Interviewer: What surface of the target does this antibody Fv cover?

Designer: The target is a PilZ domain-containing protein, and the Fv lies across a patch of strands, a loop near the N-terminus, and the C-terminal tail where it leaves a helix. All structures and binding effects here are computed predictions, not measurements.

Interviewer: The target sequence is: MVGKSVQATMLVPRSNGRGLIFSEVRVVRAFDYPIAGRSFRFAIHPPVAPLGRVAYVISEFKTGRQCGLLHMKAKRRLISAAERHLAEVVRVQGETELVRLIEQTQAEGTLNDY

The starting Fv is: VH: QVQLQESGPGLVKPSETLSLTCTVSGFSVSDYNNHWVRQAPGKGLEWLGVIKEDGTTHYNTPFTSRLTISVDTSKNQFSLKLSSVTAADTAVYYCARSQQRALEHWGQGTLVTVSS VL: EIVLTQSPDFQSVTPKEKVTITCRASQSVRLNLHWYQQKPDQSPKLLIKHIALLESGIPSRFSGSGSGTDFTLTINSLEAEDAATYYCQQSYSSIRTFGQGTKLEIK

Numbering is sequential along each chain. H: and L: mark the binder's heavy and light chains, and target residues have no prefix.

We begin with L:R30G, at an arginine that hydrogen-bonds to the Ala107 backbone. Does the variant gain or lose affinity?

Designer: It loses predicted affinity, so the start remains the incumbent, our best design so far. The variant's placement on the target is too uncertain for contacts to explain the loss.

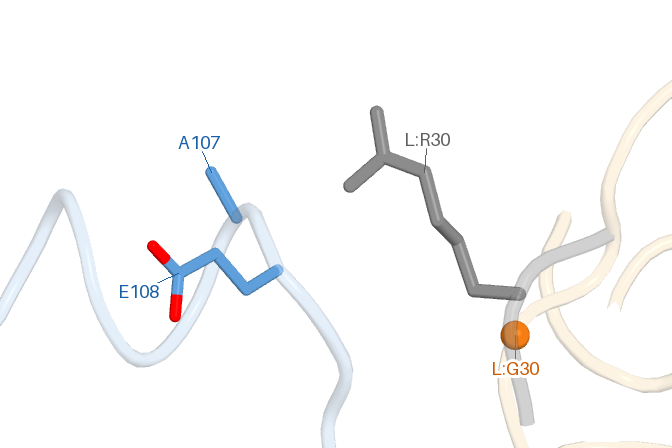
L:R30G is shown near Ala107 and Glu108, with the old side chain gray, the new residue orange and target residues blue. In every panel, a dashed line is a polar contact in that particular model; some don't hold up in repeat predictions, and the text doesn't count them.

Interviewer: L:Leu31 rests against Phe22. Is L:L31F a stronger binder, a weaker one, or no different?

Designer: A far stronger predicted binder, and the new incumbent. The phenylalanine keeps Phe22 and also reaches Leu20, Gly109, Thr110 and Leu111, while L:Tyr92 picks up Ala107 and Gly109. The larger ring probably fills a mostly nonpolar space between strand and tail.

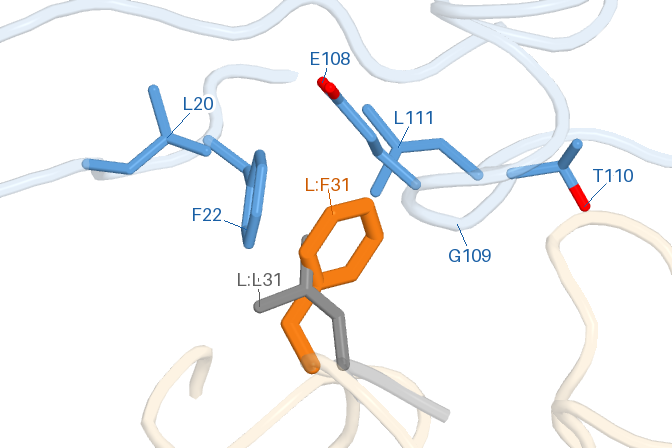
L:L31F is shown with Leu20, Phe22, Gly109, Thr110 and Leu111.

Interviewer: Its neighbor L:Asn32 hydrogen-bonds to the Thr110 backbone. After L:N32H, how does binding compare with the incumbent's?

Designer: It is predicted to be far worse, so asparagine stays. No reliable binding arrangement emerges, which leaves it a guess that the ring cannot replace the compact amide.

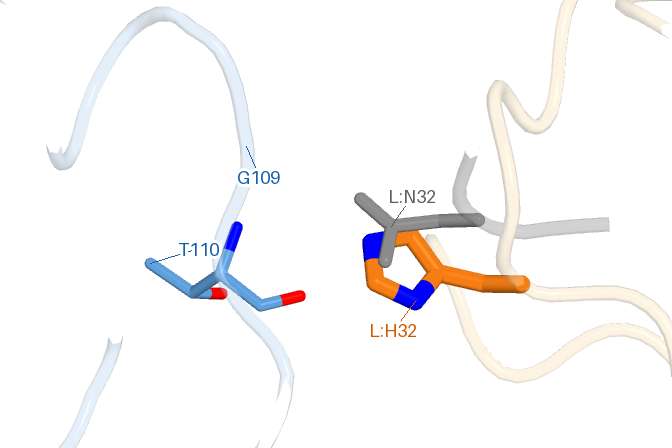
L:N32H is shown beside Gly109 and Thr110.

Interviewer: In CDR-H3, H:Ser98 hydrogen-bonds to Asp113. H:Arg101 forms a salt bridge with that aspartate, hydrogen-bonds to Thr110 and touches Leu111. Does H:S98M+H:R101M raise or lower affinity?

Designer: It raises computed affinity, and both mutations carry forward. H:Met98 touches Asp113, and H:Met101 lies along Leu111, Asn112 and Asp113. H:Lys52 now supplies the salt bridge, so the binder may gain nonpolar contact while the aspartate keeps a partner. This round cannot divide the credit.

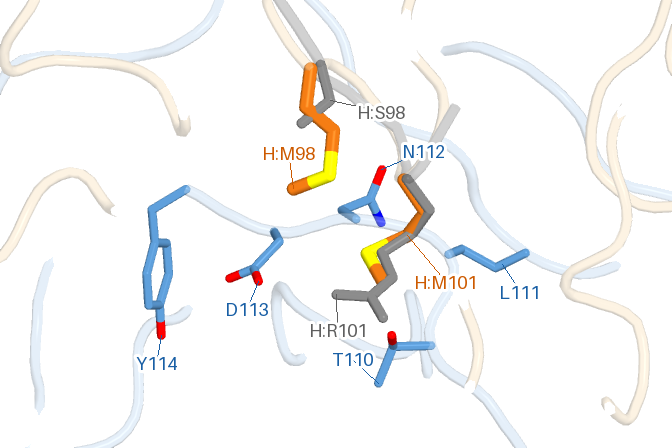
H:S98M+H:R101M is shown along the target's tail from Thr110 to Tyr114.

Interviewer: In this incumbent, L:Arg30 lies against Glu108 and Gly109 and pairs with the glutamate's charge. Where does L:R30G fall now: stronger, weaker or unchanged?

Designer: Weaker, by prediction, so arginine stays. Glycine makes no lasting contact, and L:Tyr92 loses Gly109. The missing salt bridge at the helix end is a likely cost.

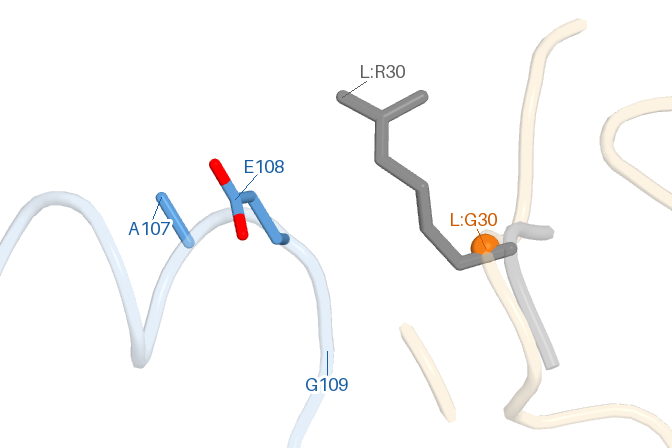
L:R30G is shown with Ala107, Glu108 and Gly109.

Interviewer: H:Tyr32 leans on Gln7. How does H:Y32I compare with the incumbent?

Designer: Its modelled binding is worse, and it is dropped. Isoleucine has no consistent contact with the target, probably because the short, branched side chain lacks the ring's reach.

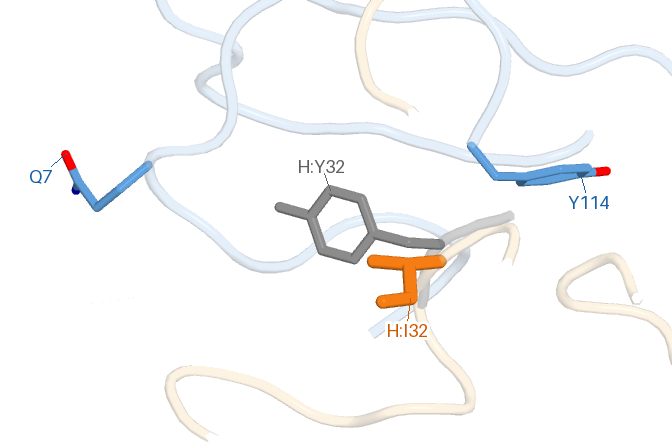
H:Y32I is shown with Gln7 and Tyr114.

Interviewer: H:Asp31 hydrogen-bonds to Ser5, and H:Gln99 to Thr9. Does H:D31H+H:Q99L gain or lose affinity?

Designer: Neither; predicted affinity is about the same, and the incumbent stands. Histidine touches Ser5 and leucine touches Gln7, with both hydrogen bonds gone. Those bonds may be worth little, as is common where water competes, or the new packing may compensate.

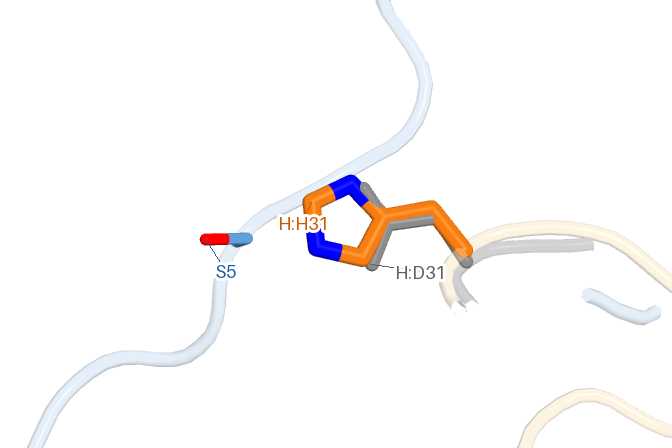
H:D31H is shown beside Ser5.

Interviewer: The framework residue L:Lys49 only grazes Leu11. Would you class L:K49W as stronger, weaker or unchanged?

Designer: Much weaker in the prediction, so lysine stays. Tryptophan does settle against Leu11, but CDR-H1 loses hydrogen bonds to Ser5 and Asp113 and its packing against Gln7. Bulk here may shift the whole Fv, buying a local contact at the expense of distant ones.

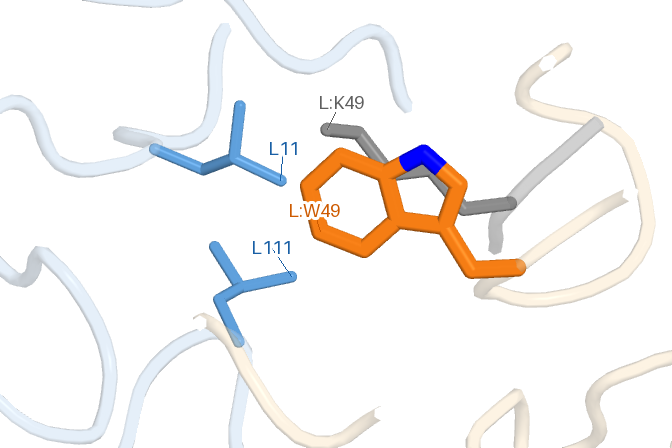
L:K49W is shown with Leu11 and Leu111.

Interviewer: H:Asn33 hydrogen-bonds to Asp113, and its backbone bonds to that of Tyr114. How does binding compare after H:N33F?

Designer: It is expected to be far worse, and the incumbent holds. The ring touches both residues without either bond, and H:Lys52 loses its salt bridge. Covering Asp113 with a nonpolar group while removing its polar partners is probably costly.

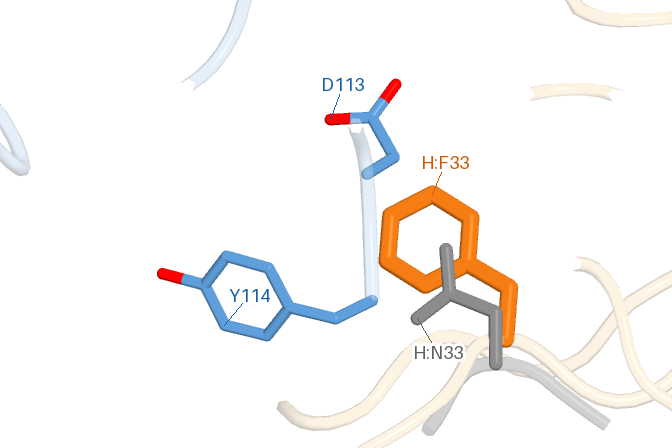
H:N33F is shown with Asp113 and Tyr114.

Interviewer: H:Glu53 sits against Tyr114. Does affinity rise or fall with H:E53Q?

Designer: Predicted affinity rises, making this the incumbent. Glutamine hydrogen-bonds to Arg41 and the Ser5 backbone, and its own backbone takes over the Tyr114 bond from H:Asn33. The amide is similar in size to the carboxylate but is neutral and can donate hydrogen bonds, which likely suits this polar junction.

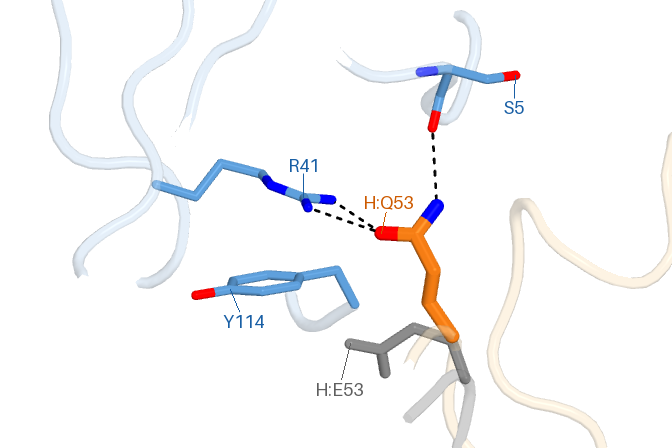
H:E53Q is shown among Ser5, Arg41 and Tyr114.

Interviewer: H:Q53I+L:F31S replaces that glutamine along with the ring that spans Phe22 and Gly109 through Leu111. Stronger, weaker or no change?

Designer: A far weaker computed binder, so neither is kept. Isoleucine only touches Tyr114, and serine only Phe22. Losing the hydrogen bonds and losing the aromatic packing could both matter, but their shares are unknown.

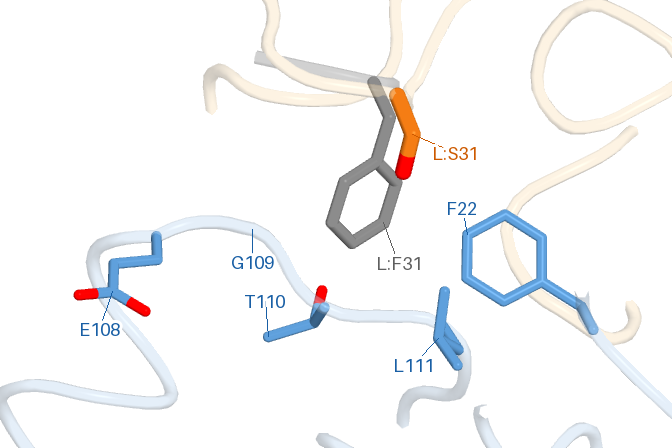
L:F31S is shown with Phe22 and the stretch from Glu108 to Leu111.

Interviewer: H:Lys52 pairs with Asp113 and touches Tyr114, while sitting near the like charge of Lys62. How does H:K52L fare against the incumbent?

Designer: It is predicted to bind far worse and is set aside. Leucine finds no stable partner, H:Asn33 loses its bond to Asp113, and H:Gln53 loses its bonds to Arg41 and Tyr114. The lysine seems to support a polar network worth more than any repulsion from Lys62.

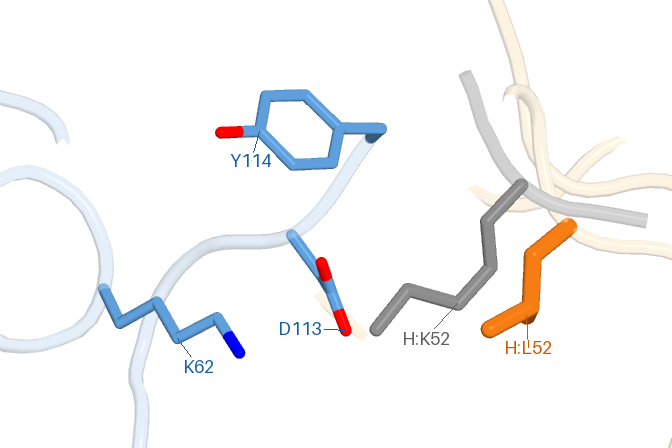
H:K52L is shown with Lys62, Asp113 and Tyr114.

Interviewer: Now take H:Q99L alone, at the glutamine bonded to Thr9. Is affinity gained or lost?

Designer: Neither; computed affinity is about level, and glutamine stays. Leucine again trades Thr9 for Gln7, while H:Asp31 and H:Tyr32 gain hydrogen bonds to the backbones of Gln7 and Ala8. The exchange appears roughly even.

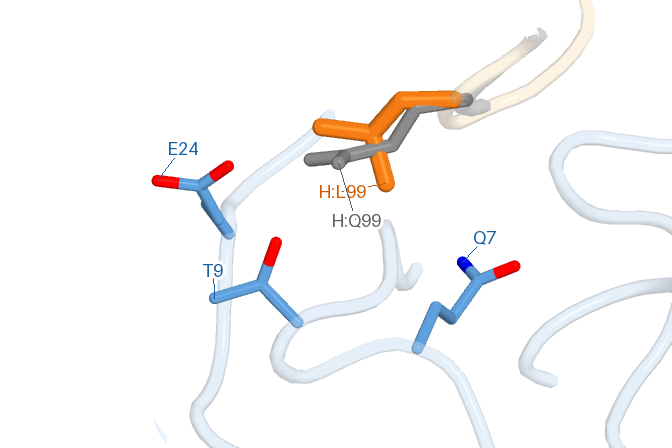
H:Q99L is shown with Gln7, Thr9 and Glu24.

Interviewer: H:K52L+L:R30G changes the residues that form salt bridges with Asp113 and Glu108. Which bin: stronger, weaker or unchanged?

Designer: Far weaker as modelled, leaving the incumbent in place. Neither new residue holds on to the target, and H:Gln53 again loses its bonds to Arg41 and Tyr114. That agrees with how each mutation fares alone.

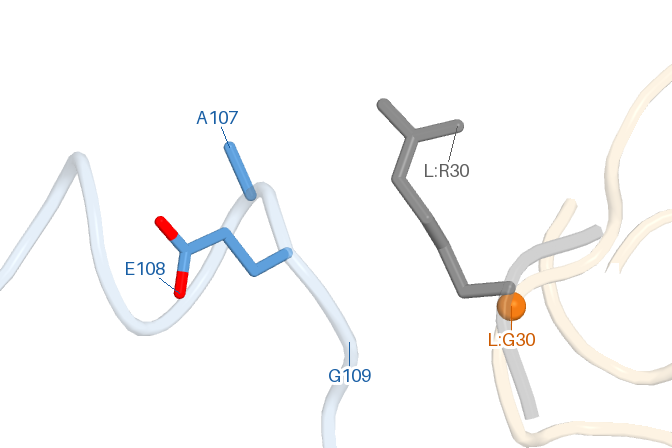
L:R30G is shown near Ala107, Glu108 and Gly109.

Interviewer: H:Met101 lies along Leu111, Asn112 and Asp113. How does binding compare when H:M101R restores the starting residue?

Designer: The prediction is far worse, so methionine stays. Arginine recovers its Thr110 hydrogen bond and Asp113 salt bridge, but H:Asp31 loses Ser5 and H:Asn33 loses Tyr114. Stripping water from another charge may cost more than those bonds repay. This isolates a benefit of H:Met101, while H:Met98 remains untested alone.

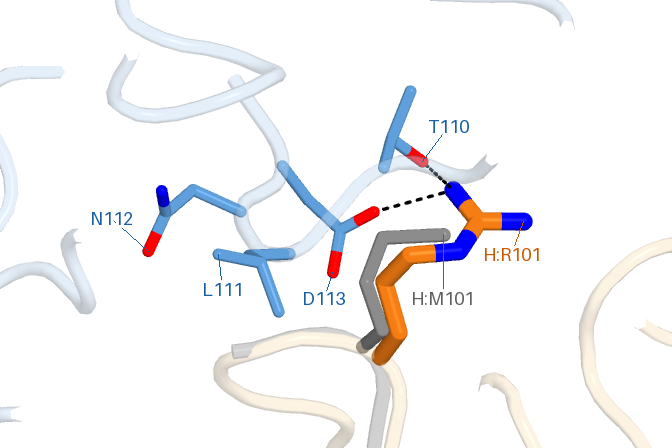
H:M101R is shown with Thr110, Leu111, Asn112 and Asp113.

Interviewer: H:Asn33 bonds to Asp113 and touches Tyr114, while L:Tyr92 bonds to the Ala107 backbone and touches Gly109. Does H:N33Y+L:Y92W gain or lose affinity?

Designer: It loses a great deal of predicted affinity and is dropped. H:Tyr33 covers Asp113 and bonds to the Tyr114 backbone, and L:Trp92 touches Ala107 and Gly109 without a hydrogen bond. The H:Lys52 salt bridge disappears, as it does with H:N33F, suggesting that a ring there disrupts the network, though the tryptophan may share the blame.

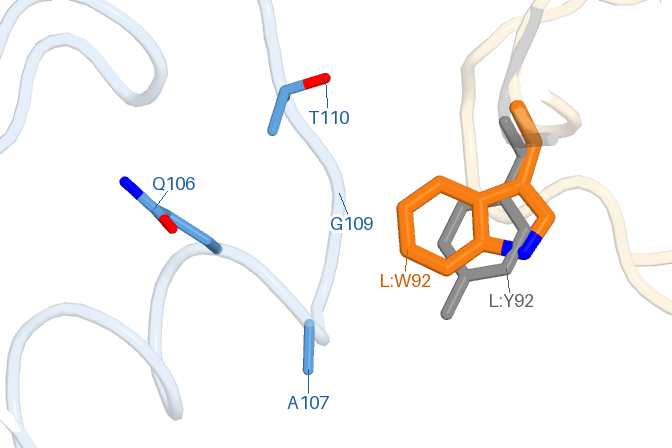
L:Y92W is shown with Gln106, Ala107, Gly109 and Thr110.

Interviewer: Which design is best overall?

Designer: The one carrying H:E53Q+H:S98M+H:R101M+L:L31F, which has a confidently modelled interface and is predicted to bind far better than the start. Its sequence is: VH: QVQLQESGPGLVKPSETLSLTCTVSGFSVSDYNNHWVRQAPGKGLEWLGVIKQDGTTHYNTPFTSRLTISVDTSKNQFSLKLSSVTAADTAVYYCARMQQMALEHWGQGTLVTVSS VL: EIVLTQSPDFQSVTPKEKVTITCRASQSVRFNLHWYQQKPDQSPKLLIKHIALLESGIPSRFSGSGSGTDFTLTINSLEAEDAATYYCQQSYSSIRTFGQGTKLEIK

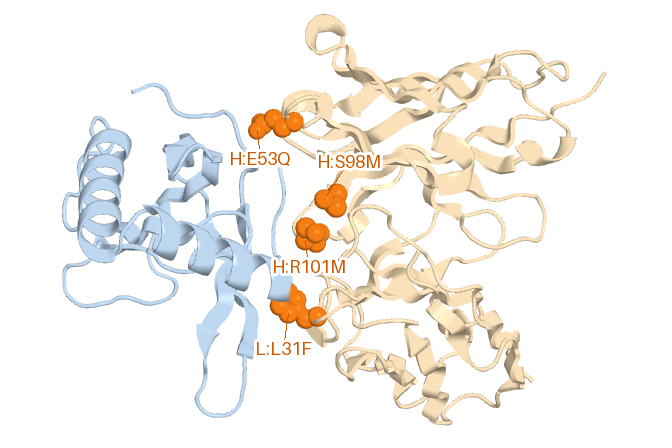
The whole complex is shown with the target pale blue, the binder pale orange and the side chains that differ from the start as orange spheres.

Interviewer: So what does this target want from a binder?

Designer: The predictions favor nonpolar packing around Phe22 and Leu111, with an aromatic ring at L:31 and a flexible, uncharged methionine at H:101. Around Asp113 and Tyr114 they favor a polar network: a small amide at H:33, a positive charge at H:52, and a neutral amide at H:53 that reaches Ser5 and Arg41.

They also favor keeping L:Arg30 near Glu108, L:Asn32 on the Thr110 backbone and H:Tyr32 against Gln7. H:99 accepts glutamine or leucine, and H:31 appears to tolerate histidine, though that is seen only in a pair.

They argue against rings at H:33 or L:32, tryptophan at L:49, arginine at H:101, and removing the charged side chains at H:52 or L:30. On this surface, a new contact has to be weighed against what it displaces elsewhere.